Client: The target is glycine cleavage system protein H from Rhodospirillales. The site takes in its N-terminal strand and nearby helices and loops.

Target sequence: MVNTFDFPADRFYDAGRHMWFKEEAPGLFRVGITGLGAKTVGDLVAFMPKRVGGRAEAGRSIATVESGKWVGAVRVPFSGEVVEANEAPIDRPELINQDPFGQGWMVAILADDPDATRALLASGLAECGGP

Starting 74-residue minibinder: LPELWVDNAKDPEARRKAEEIAEQFGVELEYYESASYRLKDGRYIGIAAVFVRLPDGTIRAYAAEFEPDRPFDQ

Modelled complex:
């Protein structure tokens, strides 16, 4: 009944949105959903990311996912430009369930304000164990 | 389409579930998240997750599904 999910230490999280964010270069954030998020949504049958060149806007969608049990938007808490979109899950949506932190990544976003974005994301799970 | 994630940590039912999870695993309830999801067939499921930071810095979540009495709202 209760499942255990680990969250790698090498990235930021927004637990309420089930998102992870990994800064791979200054201001460049790769994003995806967590293992808990992937389990929650169920086996994915469709993944539709925002196009390269599109805008990520805080609180708005950067991708749509569909499973047998529902369809929903994946939303980010910061703004920027989508500079890369993972085409592999378009063909094989199950990659997101199988490897959510690796091959299941969704988009890469060049943040409008990298310092503000880092500060925002650093507070995402800060209360777990507290500073 | 409806939001995939509906944060409802203020709901008393979600809090009670988080307390049960924390007690079951012997951890302090310092942070949790909860959501309810409307399934395509119209039913709702709830999910509660208690988050802890391990000594090595990794985060672990203990999560359980349950049937909420009603959909979570604000």
């Amino acid at each position: 009944m209760v499942n255990t999910f680990d969250f790698p230490a090498d990235r930021f999280y927004d637990a309420g949105r089930h998102m992870w964010f990994k800064e791979e270069a200054p201001g460049l954030f790769r994003v995806g959903i967590t293992g808990l998020g992937a389990k929650t949504v169920g086996d994915l049958v469709a993944f539709m990311p925002k196009r390269v060149g599109g805008r990520a806007e805080a609180g708005r969608s950067i991708a749509t996912v569909e499973s047998g049990k529902w369809v929903g938007a994946v939303r980010v808490p910061f703004s920027g430009e989508v500079v890369e979109a993972n085409e592999a899950p378009i063909d094989r949506p199950e990659l997101i369930n199988q490897d959510p932190f690796g091959q299941g990544w969704m988009v890469a976003i060049l943040a409008d304000d990298p310092d503000a974005t880092r500060a925002l994301l650093a507070s995402g799970l800060a209360e777990c164990g507290g500073p | 389409l409806p939001e995939l994630w509906v944060d409802n940590a203020k709901d008393p039912e979600a809090r009670r579930k988080a307390e049960e999870i924390a007690e079951q695993f012997g951890v302090e309830l310092e942070y949790y998240e909860s959501a309810s999801y409307r399934l395509k067939d119209g039913r709702y499921i709830g999910i509660a997750a208690v988050f802890v930071r391990l000594p090595d810095g990794t985060i672990r979540a203990y999560a359980a599904e349950f049937e909420p009495d009603r959909p979570f709202d604000q």

Consultant: The structures and all effects on binding are computed, not measured. Each candidate is built on and compared with the template, the best binder so far, and its mutations carry forward only if it ranks higher.

Client: What does p.Lys40Leu + p.Ile45Thr do?

Consultant: It ranks lower. The binder's loop residue Lys40 forms a salt bridge with target Glu66 and hydrogen bonds with the backbone of Ser67 and Lys69. Uncharged leucine only grazes target Gly68. That probably explains the drop, since neither residue at strand position 45 makes lasting contact.

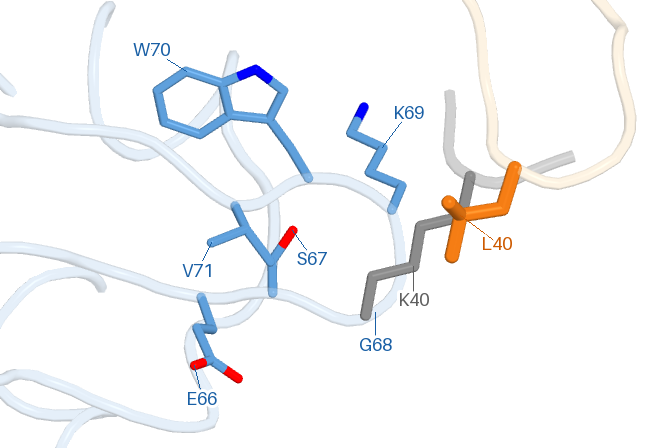
p.Lys40Leu is shown beside target Glu66 to Val71, with the old side chain gray, the new one orange and target residues blue. The close-ups each come from a single predicted structure, whose polar contacts are dashed; some don't hold up in repeat predictions, and the text doesn't count them.

Client: And p.Leu1Tyr + p.Glu33Leu?

Consultant: Computed binding goes up, making this the template. At the binder's tip, leucine merely brushes target Val71, whereas tyrosine's broad ring rests against Thr64, Val71 and Gly72. Position 33, in the binder's first strand, sheds its charge and trades target Ala15 and Gly16 for His18. Either change could be responsible.

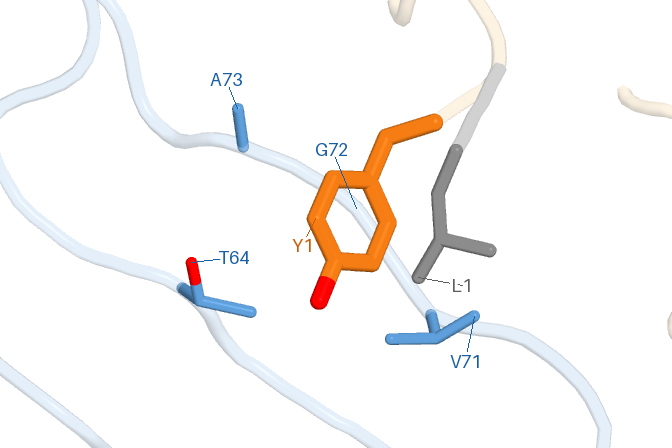
p.Leu1Tyr is shown with target Thr64, Val71, Gly72 and Ala73.

Client: How about p.Leu39His + p.Phe51Leu + p.Asp56Leu?

Consultant: It is predicted to bind more weakly. Phe51, in the binder's second strand, sits against hydrophobic target Phe7, Ala15 and Leu36, while the smaller leucine hardly reaches the surface, a plausible cause. Binder position 39 still meets target Lys69, and loop position 56 stays peripheral.

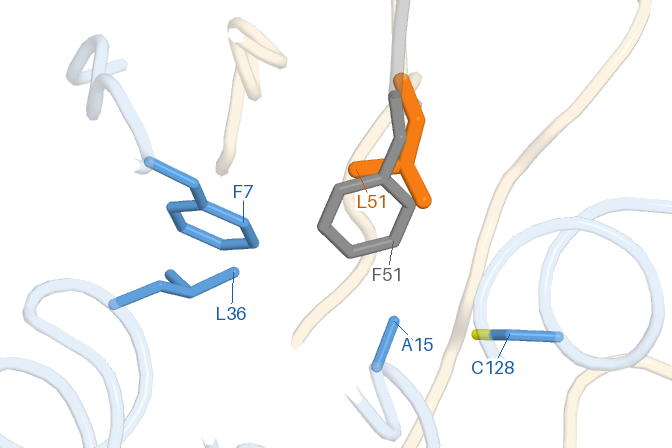
p.Phe51Leu is shown with target Phe7, Ala15, Leu36 and Cys128.

Client: What about p.Leu39Glu + p.Asp56Glu?

Consultant: That ranks far lower. In the binder's first strand, Glu39 replaces leucine's packing against target Lys69 with a salt bridge, while position 56 still skims target Ala9. An exposed charge pair may not repay the cost of shedding water. Binder Trp5 and Tyr37 also lose hydrogen bonds to target Arg17 and His18, respectively.

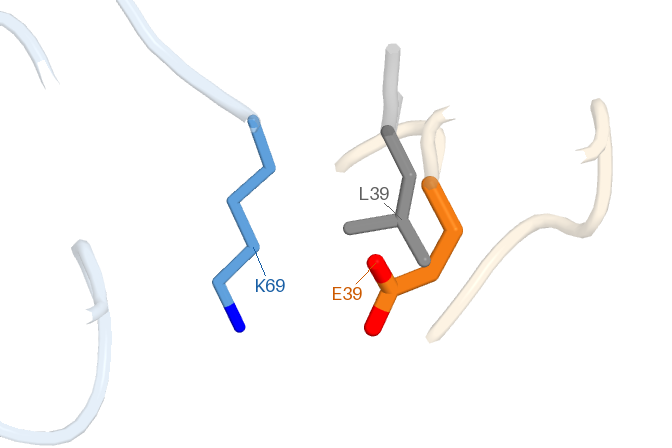
p.Leu39Glu is shown by target Lys69, with the old binder overlaid on the new pose.

Client: And p.Leu33Val + p.Ala61Ile?

Consultant: Computed binding goes down. Binder Val33 exchanges target His18 for Ala15 and Cys128. In the binder's third strand, Ile61 keeps its backbone bond to target Phe5 and adds side-chain contact there, but neighbouring binder Ile59 stops packing against target Phe7. The extra bulk may disturb the fit.

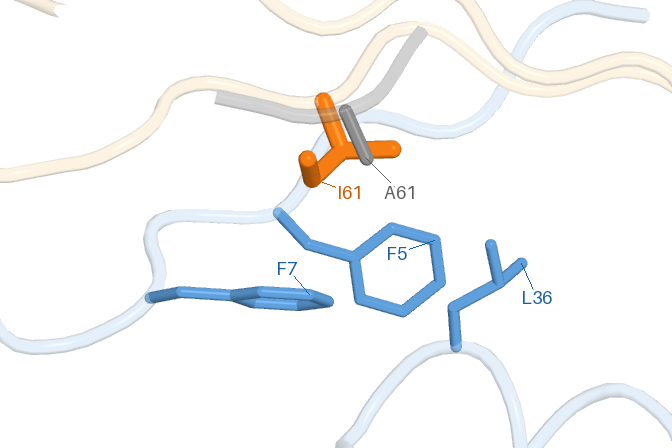
p.Ala61Ile is shown with target Phe5, Phe7 and Leu36.

Client: How does p.Trp5Phe + p.Leu39Thr fare?

Consultant: It is predicted to weaken binding greatly. The binder's loop residue Trp5 hydrogen-bonds to the backbone of target Gly16 and Arg17. Phenylalanine, which has no ring NH, loses those bonds while reaching target Gly37, Thr40 and Val41. The binder's shorter Thr39 lets go of target Lys69, so both mutations may contribute.

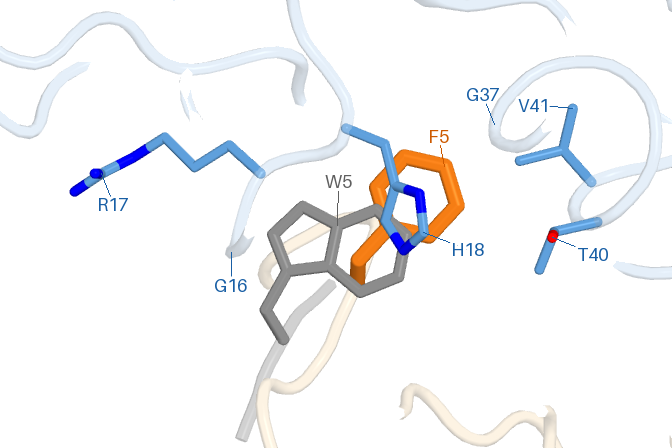
p.Trp5Phe is shown with target Gly16 to His18, Gly37, Thr40 and Val41.

Client: What comes of p.Tyr31Lys + p.Phe66Trp?

Consultant: This candidate ranks higher and becomes the template. Binder loop position 31 gives up contact with target Leu125, and strand position 66 has no stable target partner before or after. Binder Tyr62 gains target Thr4, but other contacts disappear, leaving the improvement unexplained.

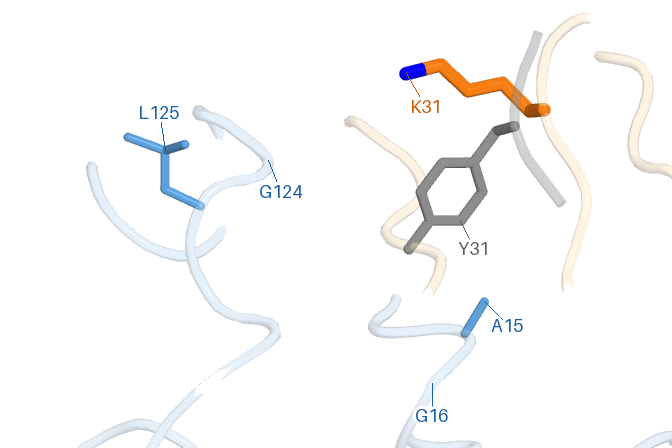
p.Tyr31Lys is shown with target Ala15, Gly16, Gly124 and Leu125.

Client: And p.Pro2Asp + p.Lys40Glu?

Consultant: Computed binding goes down sharply. Binder Glu40 loses lysine's whole grip on target Glu66 to Val71, and the binder shifts. Repulsion from target Glu66 is a likely reason, though binder loop residue Asp2, now grazing target Ala73 and Arg75, could contribute.

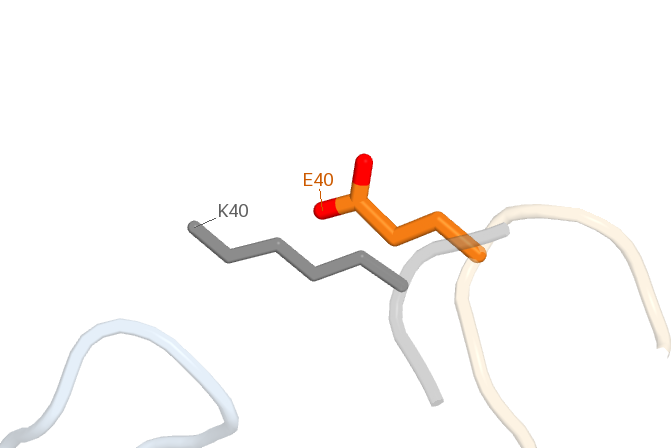
p.Lys40Glu is shown with the old binder overlaid on the new pose and no target residue near enough to draw.

Client: What does p.Arg38Asn + p.Ile59Leu do?

Consultant: It ranks much lower. In the binder's third strand, Leu59 keeps the backbone bond to target Phe7 but loses isoleucine's packing against Phe7 and Tyr13, suggesting that branching matters even at equal size. Binder strand position 38 only brushes target Trp70 either way.

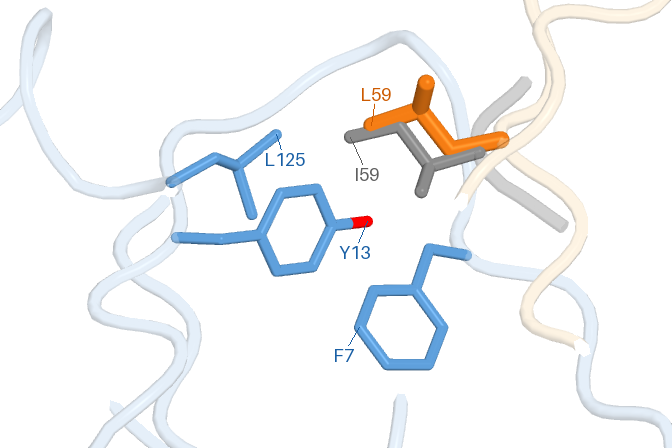
p.Ile59Leu is shown with target Phe7, Tyr13 and Leu125.

Client: How about p.Asp11Ser + p.Val52Glu + p.Pro71Leu?

Consultant: It is predicted to bind more tightly and takes over as template. Binder loop positions 11 and 71 and strand position 52 make no lasting target contact, old or new. Binder Ile21 gains target Val2, while binder Ala63 loses target Phe5. The effect may be indirect, as the contacts offer no clear cause.

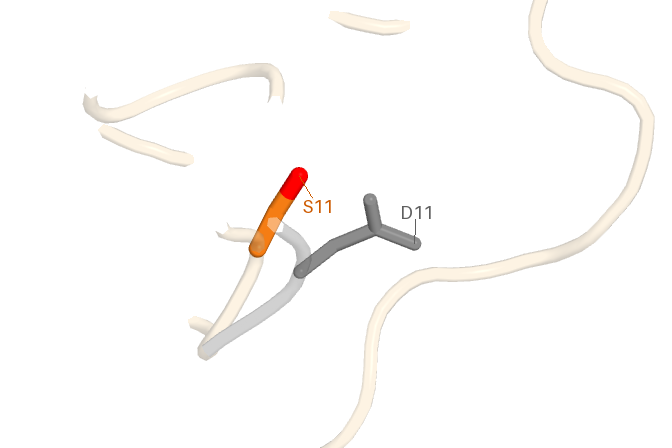
p.Asp11Ser is shown with no target residue near enough to draw.

Client: And p.Pro2Ala + p.Ala63Gln?

Consultant: Computed binding is essentially unchanged, so the template stays. In the binder's third strand, Gln63 retains alanine's backbone bond to target Asn3 and contact with Leu36, adding a hydrogen bond to Asn3 and packing against Phe5. Binder Ala2 skims target Val71, and the binder repositions. Added contacts need not bring a gain.

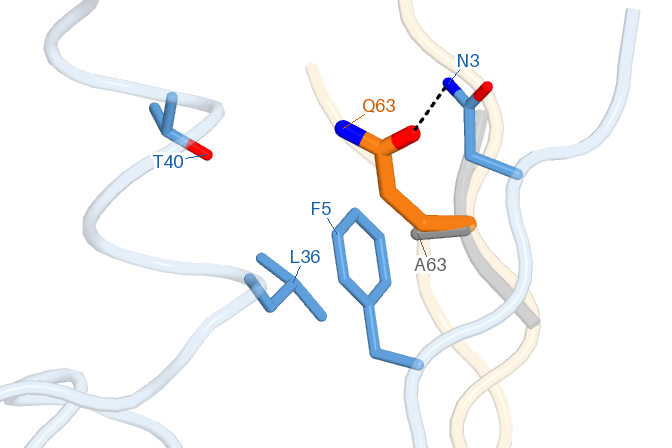
p.Ala63Gln is shown with target Asn3, Phe5, Leu36 and Thr40.

Client: What about p.Ala61Ile + p.Ala63Pro?

Consultant: It is predicted to bind far more weakly. Binder Pro63 touches target Asn3 and Phe5, but the backbone bond to Asn3 disappears and the binder moves. Proline lacks a backbone NH, so it probably disrupts strand pairing. Binder Ile61 again adds contact with target Phe5 as binder Ile59 loses packing against target Phe7.

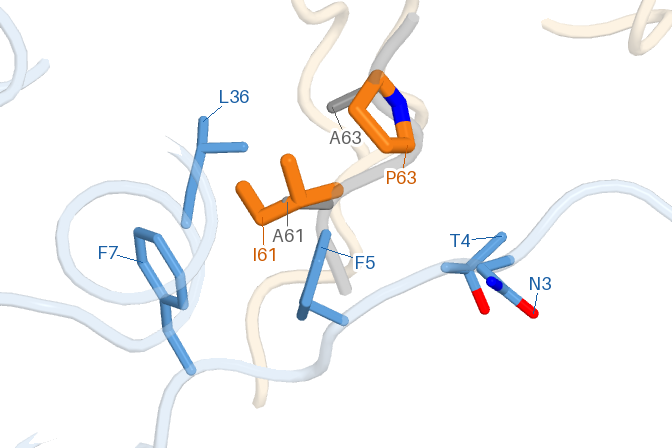
p.Ala61Ile + p.Ala63Pro is shown with target Asn3 to Phe5, Phe7 and Leu36.

Client: How does p.Ile47Ala + p.Ala49Val fare?

Consultant: This pair ranks lower. Both sit in the binder's second strand, where trimming Ile47 removes contact with target Thr40 and Val49 settles against target Leu36, which alanine scarcely reaches. The exchange seems not to pay, and binder Tyr37 also loses its hydrogen bond to target His18.

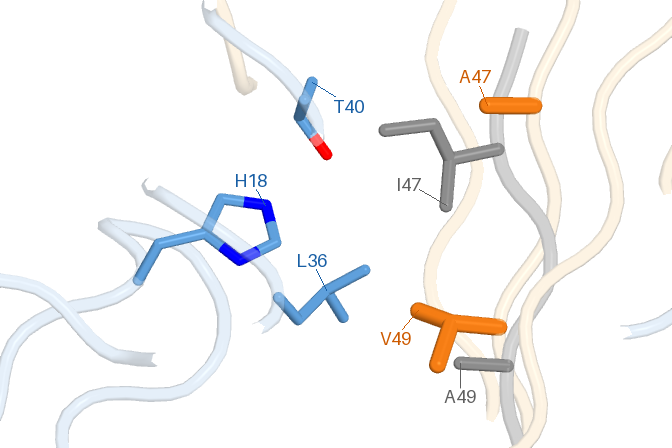
p.Ile47Ala + p.Ala49Val is shown with target His18, Leu36 and Thr40.

Client: And p.Leu4Ala + p.Phe51Ile + p.Arg60Lys?

Consultant: Computed binding goes down steeply. The smaller side chains at binder loop position 4 and strand position 51 both lose target Ala15. In the third strand, binder Lys60 preserves the salt bridge to target Asp6 but not arginine's contact with Thr4. The binder shifts, perhaps through these combined packing losses.

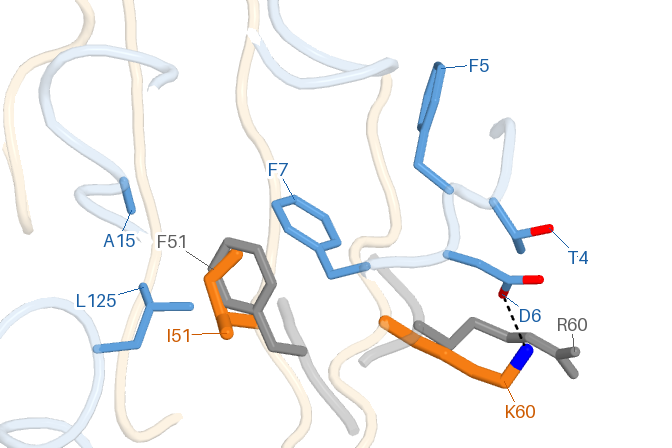
p.Phe51Ile + p.Arg60Lys is shown with target Thr4 to Phe7, Ala15 and Leu125.

Client: What comes of p.Tyr1Leu + p.Ser36Arg?

Consultant: It ranks far lower. In this template, binder Tyr1 no longer holds a stable contact, and leucine only grazes target Gly72, Ala73 and Arg75. Neither residue at binder strand position 36 engages the target steadily. The contacts do not account for this drop.

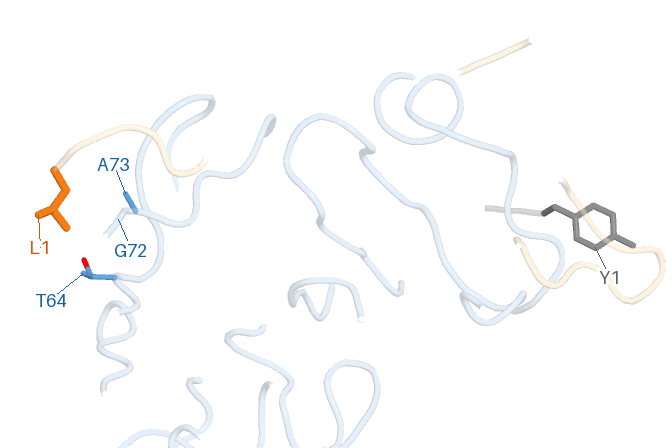
p.Tyr1Leu is shown by target Thr64, Gly72 and Ala73, with the old binder overlaid on the new pose.

Client: And p.Leu33Ala + p.Lys40Arg + p.Ala63Ile?

Consultant: The combination is predicted to weaken binding greatly. Binder Arg40 keeps the salt bridge and hydrogen bonds but loses packing against target Glu66, Trp70 and Val71, so charge alone may not suffice. Binder Ala33 loses leucine's faint contacts. Binder Ile63 adds target Thr4 and Phe5, while binder Ile59 loses packing against target Phe7 and Tyr13. No single cause can be isolated.

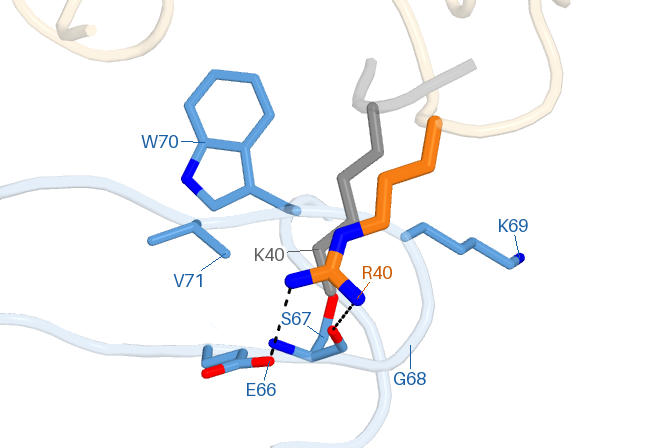
p.Lys40Arg is shown with target Glu66 to Val71.

Client: Which design ranks highest overall?

Consultant: The one carrying p.Leu1Tyr + p.Asp11Ser + p.Tyr31Lys + p.Glu33Leu + p.Val52Glu + p.Phe66Trp + p.Pro71Leu. It ranks far higher than the start, with a confidently predicted interface.

Its sequence: YPELWVDNAKSPEARRKAEEIAEQFGVELEKYLSASYRLKDGRYIGIAAVFERLPDGTIRAYAAEWEPDRLFDQ

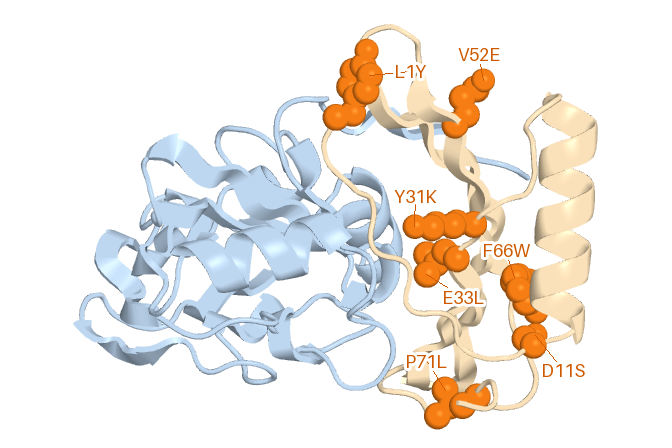
The whole complex is shown with the target pale blue, the binder pale orange and side chains that differ from the start as orange spheres.

Client: So what does this target want from a binder?

Consultant: The predictions favor a binder strand whose Ile59, Ala61 and Ala63 pair with the backbone of target Phe7, Phe5 and Asn3, with binder Arg60 meeting target Asp6. They favor isoleucine's branching at 59, a small side chain at 61 and alanine or glutamine at 63.

Elsewhere they favor binder Lys40 opposite target Glu66, hydrophobic bulk at binder Leu4, Leu39, Ile47 and Phe51, and binder Tyr37 hydrogen-bonding to target His18. The binder's large aromatic Trp5 ends up against target Asp14, Pro77, Gly124 and Ala126.

They argue against proline in the pairing strand, acidic residues at binder 39 or 40, and shrinking the hydrophobic contacts. Because the mutations come in groups, each preference is an inference, and some predicted gains come from positions outside the interface.